# Nanobody substitutions against a JAB domain-containing protein

The target was a JAB domain-containing protein from Bacillota.

Target sequence: MKMVKSVYKKILENVPTHMPETGGMLGGQDGTVTKVVFDGGKDDDFRRCHYTPNVTMLNSCLVEWSESGIEFYGLFHTHFYGVSSLSKGDEIYIKKILEAMPQSKKELFFPIIVLPDKKIISYRCCLDGSNLVVAEDPVMCVADFEK

Starting nanobody, numbered sequentially rather than by an antibody scheme: QVQLVESGGGLVQPGGSLRLSCAASGFTFGFYIMNWVRQPPGKGLEWVSGISMLSGSTTYADSVEGRFTIIRDNDKKMVYLQMTSLKTEDTAVYYCAKDDFLAPPKTEDNLDFDSEGQGTQVTVSS

Folding the sequences together gives this model.
Amino acid sequence: MKMVKSVYKKILENVPTHMPETGGMLGGQDGTVTKVVFDGGKDDDFRRCHYTPNVTMLNSCLVEWSESGIEFYGLFHTHFYGVSSLSKGDEIYIKKILEAMPQSKKELFFPIIVLPDKKIISYRCCLDGSNLVVAEDPVMCVADFEK
Amino acid sequence: QVQLVESGGGLVQPGGSLRLSCAASGFTFGFYIMNWVRQPPGKGLEWVSGISMLSGSTTYADSVEGRFTIIRDNDKKMVYLQMTSLKTEDTAVYYCAKDDFLAPPKTEDNLDFDSEGQGTQVTVSS
Repeated sequence: MKMVKSVYKKILENVPTHMPETGGMLGGQDGTVTKVVFDGGKDDDFRRCHYTPNVTMLNSCLVEWSESGIEFYGLFHTHFYGVSSLSKGDEIYIKKILEAMPQSKKELFFPIIVLPDKKIISYRCCLDGSNLVVAEDPVMCVADFEK
Repeated sequence: QVQLVESGGGLVQPGGSLRLSCAASGFTFGFYIMNWVRQPPGKGLEWVSGISMLSGSTTYADSVEGRFTIIRDNDKKMVYLQMTSLKTEDTAVYYCAKDDFLAPPKTEDNLDFDSEGQGTQVTVSS
């Protein structure tokens, strides 16, 4: 996953390290992540510490991004205790998102920020028919463009 | 303001066909999931069909798959439900509903949508 250096630093500096799990939305242009929005998530079950997206806020951001030519590239979220893999619940949700995408959008990225170390493990996800295909796709930092 | 206005309901015989329309305004239509939900007489809401943003994928409840087709026209800001092979069980008030693209999957116990229309009555009877 290609990502500009400023976004990579912003994620590491701003991601919450305490429970519950949090996340955010990734956007960009020309196959490179150039935008990030952080999302603290919703508490819809006080007994679980998982990321539940603030979907109204994220959809509004998607609309604003589209007006600036910024594409949706995926969602990230945090995992505690060194857990680097997508959960079964994550995979169900990712499959739903991919099914909802326009036909021109074939793949999305779903990084996990592994806590406490803040290691970013990026997954590239696509559909092969009705089956979710998940592959690790390491973060490649690229330079920001300045005027 | 978000507005959704359903039309095209009516009385039809079993095996008949009907096309529902939903006119949308007050939001960036192409970037939201559009749904049809229905409320049969004396029952709760039942999800019927959804269409993802832009010209994305369509989904259907098992009870209507193969008989109903959801269509969107982003230029006209319209959603349609083409219904064929209608059954008496399809009798309901039909609502057009708007939802965020990242919204969780709908269940029988949770049919929260961002916005809903006023509904249009479909009656299937001999």

All structures and outcomes here came from computed predictions, not from measurements of binding.

1. The first mutant carried P105->R, replacing a binder proline that rested against target K96. It ranked lower than the starting design, which remained the template. No reliable pose emerged, though repulsion between arginine and the target lysine was a possible cause.

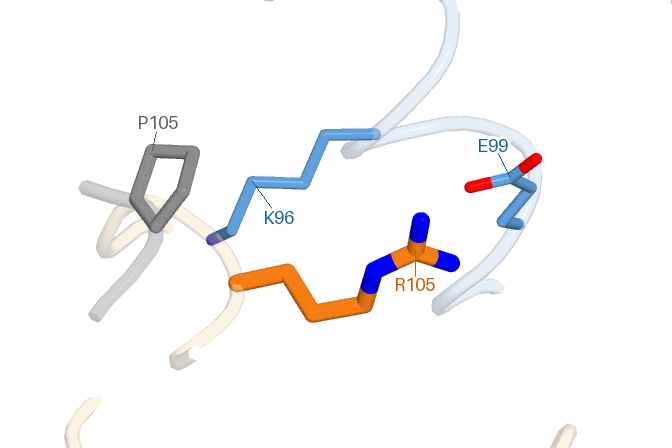
P105->R laid onto the template's pose, with the old side chain gray, the new one orange, and target K96 and E99 blue. Here and below, any dashes link polar atoms that lie close in one sampled model; the text counts only contacts that most of the models share.

2. F101->L replaced a ring that touched target L62, F72 and M101. Predicted affinity was essentially unchanged, and the template was kept. Leucine retained the backbone hydrogen bond to target N59, added one to K96 and met L62, A100 and M101. Another hydrophobic side chain apparently sufficed, despite some lost contacts elsewhere.

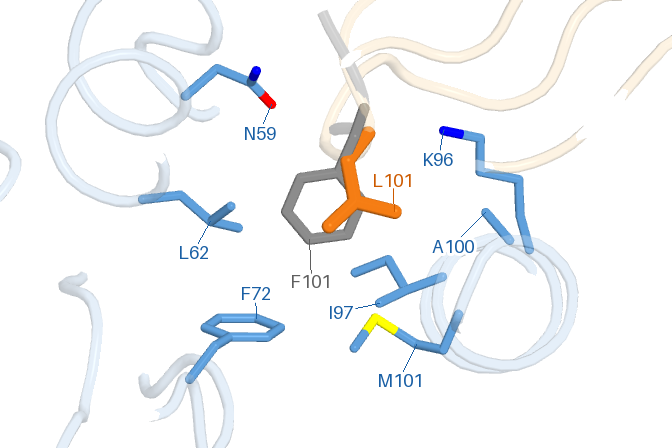
F101->L among target N59, L62, F72, K96, A100 and M101.

3. S57->Y changed a serine that hydrogen-bonded to the backbone of target E99. Predicted affinity increased, and this mutant became the template. Tyrosine lay against target E99 and Q103, while binder S52 and M53 gained hydrogen bonds to the target backbone at M101 and A100. The broad ring probably helped seat this binder loop.

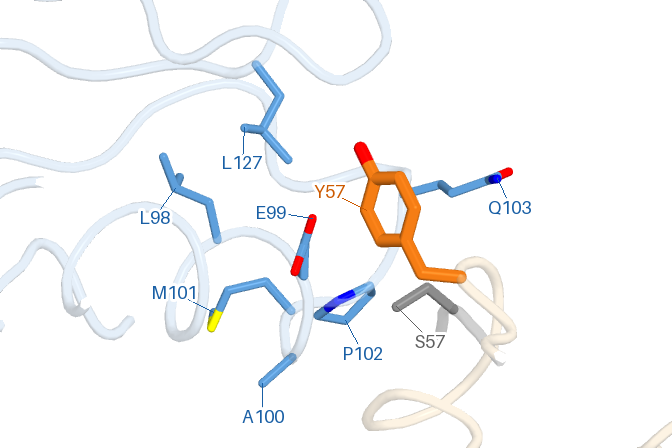
S57->Y near target E99, A100, M101 and Q103.

4. Y57->Q, F101->K and D114->L came together. Y57 had touched target E99 and Q103, F101 had met N59, L62, F72 and M101, and D114 had no steady partner. The predicted loss was large. The complex could not be modelled with confidence; a charge in the hydrophobic patch was a plausible cause, but was not tested alone.

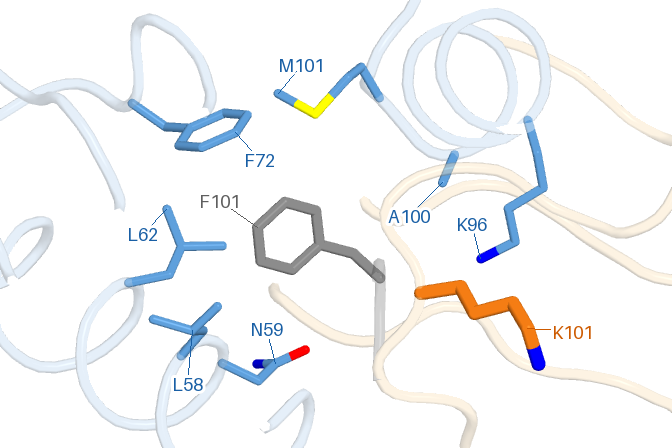
F101->K laid onto the template's pose, near target L62, F72 and M101.

5. The next mutant combined F31->R, D99->T and P105->I. F31 had leaned on target L62 and S66, D99 had grazed N59, and P105 had met K96. It ranked far lower than the template. Its pose was too uncertain to explain why, although arginine seemed a poor partner for the target leucine.

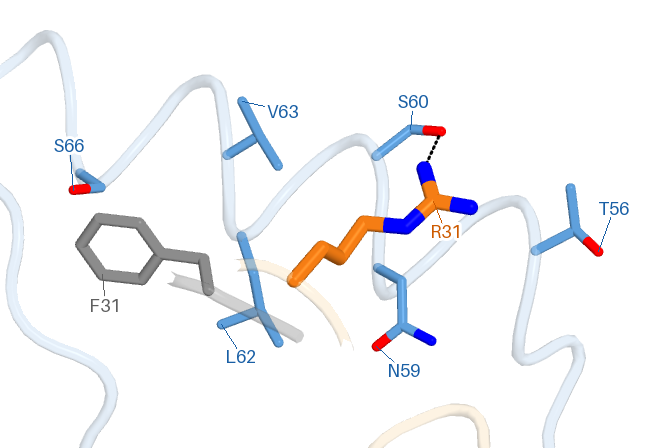
F31->R near target N59, L62, V63 and S66.

6. F29->S replaced a phenylalanine with no consistent target contact. The substitution was computed to be favorable and entered the template. Serine touched target V63 in place of binder T28, and binder S52 and S55 gained hydrogen bonds to the backbone of target A100. Removing the ring may have let the loops settle differently.

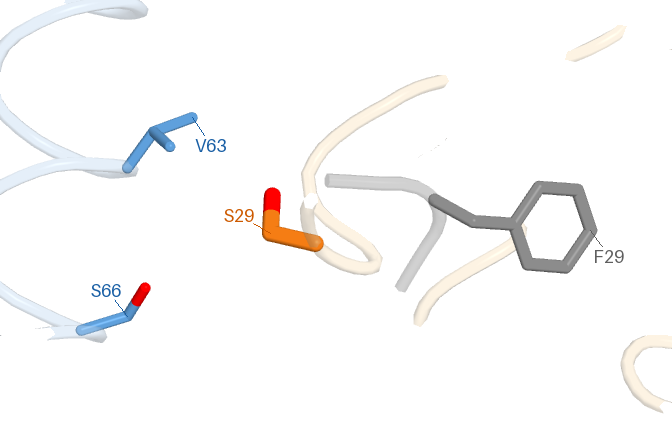
F29->S beside target V63 and S66.

7. A103->M lengthened a residue whose backbone hydrogen-bonded to target K96. The mutant ranked about level and was not carried forward. Methionine kept that bond and found no new partner, suggesting that this position worked mainly through its backbone.

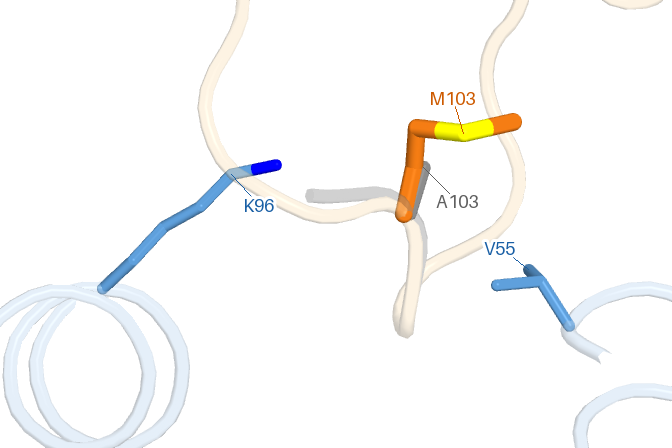
A103->M with target V55 and K96.

8. S55->M replaced a serine that hydrogen-bonded to the backbone of target A100 and touched M101. Predicted affinity decreased sharply. Methionine reached target A100, M101 and P102 but lost the hydrogen bond, and binder L54 lost its hold on target M101 and P102. A small polar side chain probably fitted this spot better.

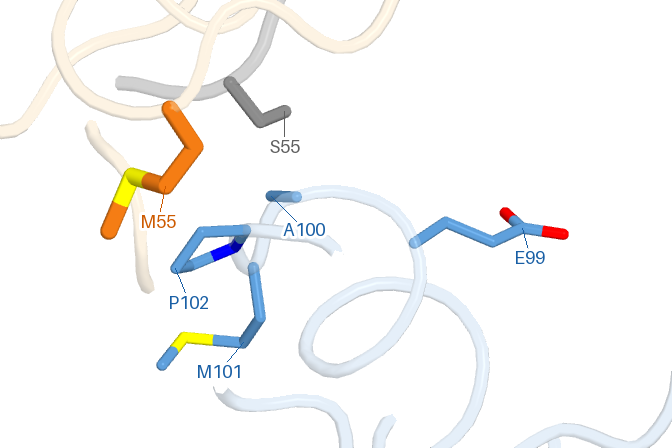
S55->M beside target A100, M101 and P102.

9. S55->N, Y57->R and D100->P altered residues that hydrogen-bonded to target A100, E99 and N59, respectively. The combination was computed to be unfavorable. Asparagine bonded to the target backbone at E99 and M101, arginine formed a salt bridge with target E99, and proline touched target V55 and N59. These reasonable-looking contacts did not explain the loss.

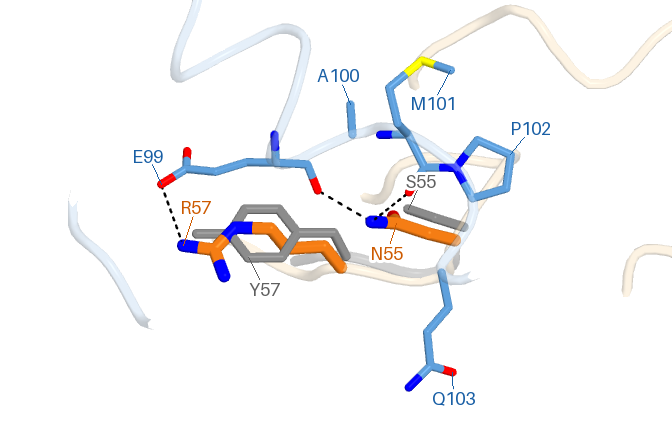
S55->N and Y57->R near target E99, A100, M101 and P102.

10. F31->L, Y57->K and L102->I were made together. F31 had contacted target N59, L62 and S66, Y57 had bonded to E99, and L102 had nestled among L58, L62 and I97. The mutant was expected to be a much weaker binder. L31 lost the backbone bond to target N59, and K57 touched target E99 without a hydrogen bond. I102 traded target Y93 and I97 for M25, F72 and L75, suggesting a shifted fit, though no single substitution could be blamed.

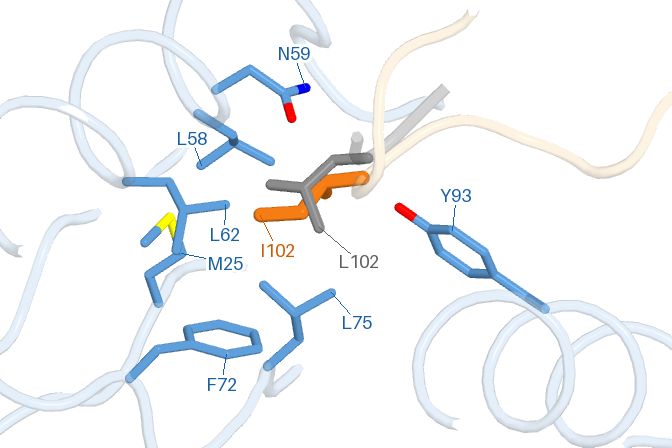
L102->I among target M25, L58, L62, F72, L75 and Y93.

11. Another mutant combined S29->H, M34->L and D100->P. S29 had touched target V63, M34 had no regular partner, and D100 had met target V55 and hydrogen-bonded to N59. The result was a predicted gain, and all three joined the template. Histidine stayed on target V63, leucine made no steady contact, and proline rested on target V55 and N59 without the hydrogen bond. The contacts offered no clear reason; proline may have stiffened its loop, but it was also present in the lower-ranked mutant 9.

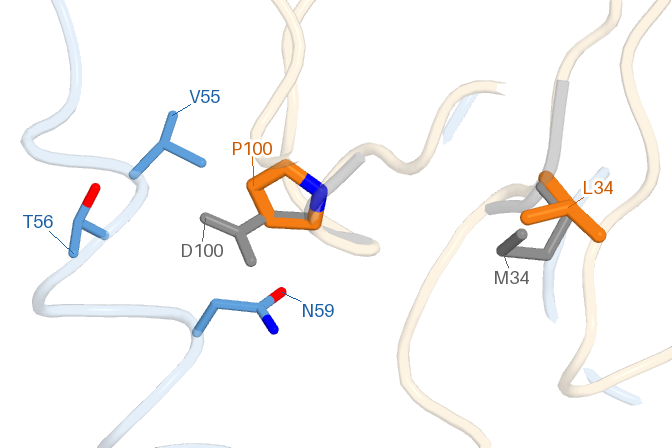
D100->P and M34->L, with target V55, T56 and N59.

12. F31->A removed a ring that lay across target L62, V63 and S66. A large predicted loss followed. Alanine preserved only the backbone hydrogen bond to target N59, and binder L102 lost contact with target N59 and L62. A methyl group was probably too small to cover this helix face.

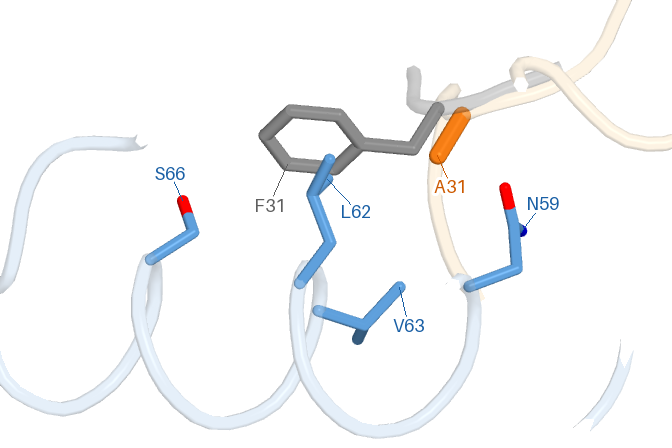
F31->A facing target N59, L62, V63 and S66.

13. F31->D put an acid in place of the same ring on target L62, V63 and S66. This was computed to be strongly unfavorable. Aspartate lost the helix contacts and only brushed target A100, M101 and P102, while contacts elsewhere rearranged. The largely nonpolar patch likely suited neither its charge nor its short reach.

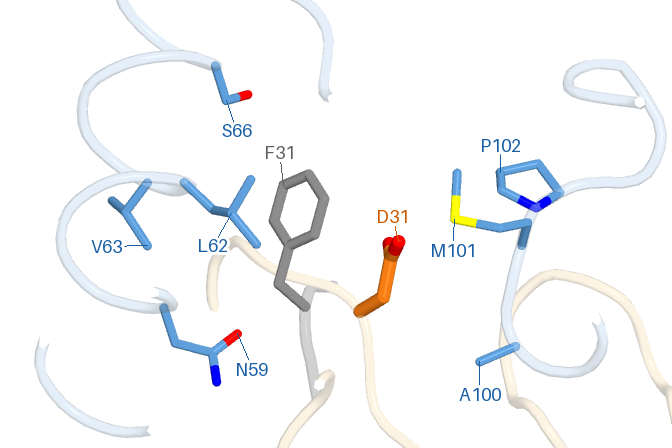
F31->D with target L62, V63, S66, A100, M101 and P102.

14. L54->N exchanged a leucine resting on target P102 for a polar residue of similar size. The mutant ranked far lower. Asparagine still touched P102, but binder F31 lost target N59, V63 and S66. Leucine's nonpolar contact may have helped hold the whole binder in position.

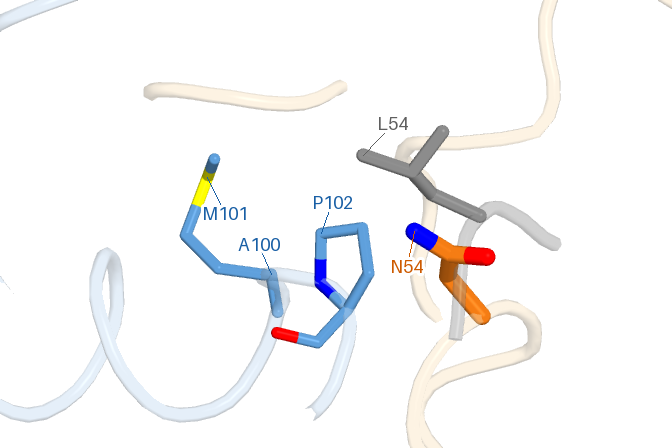
L54->N beside target A100, M101 and P102.

15. Y57->F removed the hydroxyl from a tyrosine that lay against target E99 and hydrogen-bonded to it. Predicted affinity held steady, and the template kept tyrosine. Phenylalanine maintained the contact without the bond, so the ring appeared to matter more than the hydroxyl.

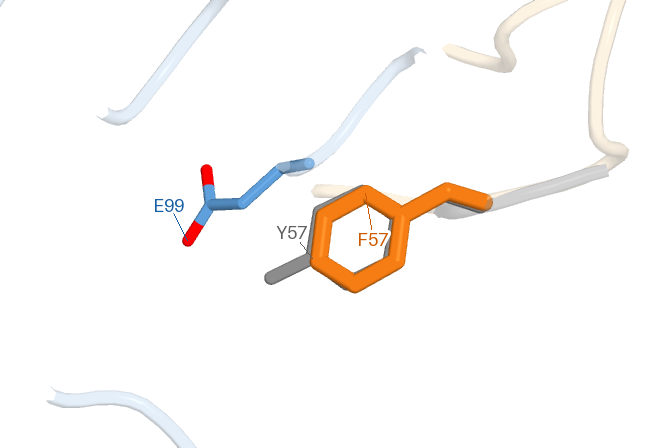
Y57->F next to target E99.

16. F31->Y added a hydroxyl to the ring covering target L62, V63 and S66. The substitution was computed to be neutral and was not adopted. Tyrosine reproduced those contacts and the backbone bond to target N59, consistent with a preference for an aromatic ring here.

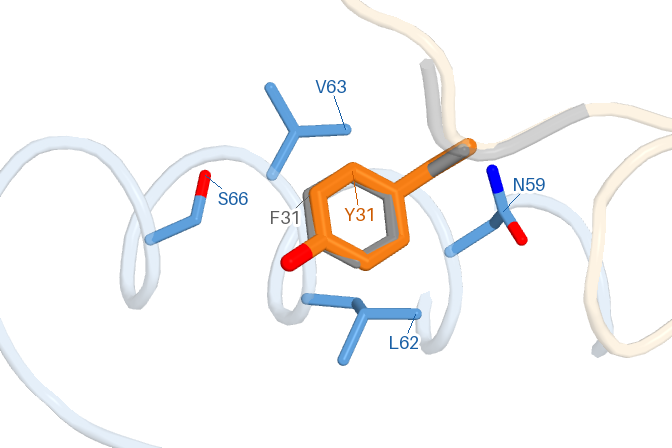
F31->Y facing target N59, L62, V63 and S66.

17. S55->M was tried on the newer template, where serine still bonded to the backbone of target A100 and touched M101. The mutant was expected to be a weaker binder. Methionine only skimmed target M101, P102 and Q103. As in mutant 8, the missing hydrogen bond and added bulk were likely causes.

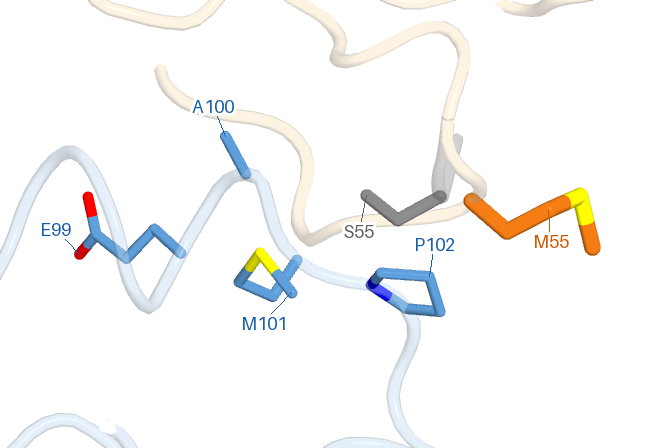
S55->M near target E99, A100, M101 and P102.

18. P100->L replaced the proline lying against target V55 and N59. The ranking hardly moved, so proline stayed. Leucine kept both contacts and added target T56, while binder Y57 lost its hydrogen bond to target E99. Proline's rigidity therefore seemed dispensable.

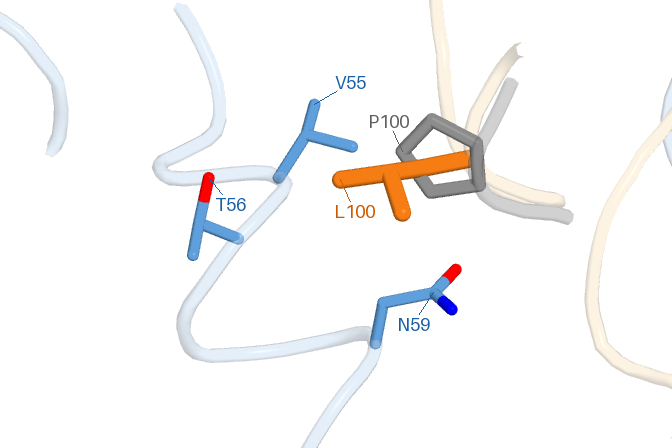
P100->L beside target V55, T56 and N59.

The best design was mutant 11, which ranked far higher than the start and had a confidently predicted interface. Relative to the start, it carried F29->H, M34->L, S57->Y and D100->P.

Final sequence: QVQLVESGGGLVQPGGSLRLSCAASGFTHGFYILNWVRQPPGKGLEWVSGISMLSGYTTYADSVEGRFTIIRDNDKKMVYLQMTSLKTEDTAVYYCAKDPFLAPPKTEDNLDFDSEGQGTQVTVSS

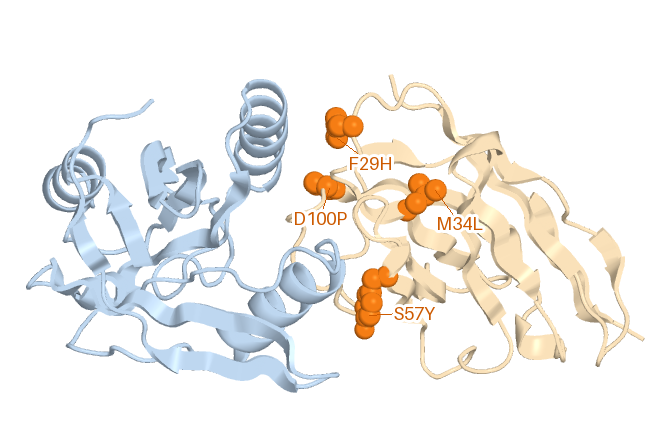
The final complex, with the target pale blue, the binder pale orange and the side chains that differ from the start as orange spheres.

Overall, the predictions favored nonpolar cover for the target helix bearing L58, L62 and V63. On the binder, this meant an aromatic F or Y at 31, a hydrophobic F or L at 101 and the retained leucine at 102, each with a backbone hydrogen bond to target N59. Against target E99 to P102, they favored leucine at binder position 54, a small hydrogen-bonding serine at 55 and an aromatic ring at 57. Serine ranked above phenylalanine at 29, where histidine was tested only in combination. Position 100 accepted proline or leucine, and 103 alanine or methionine. The predictions argued against a small or charged residue at 31, asparagine at 54, methionine at 55 and arginine at 105, and less directly against lysine at 101.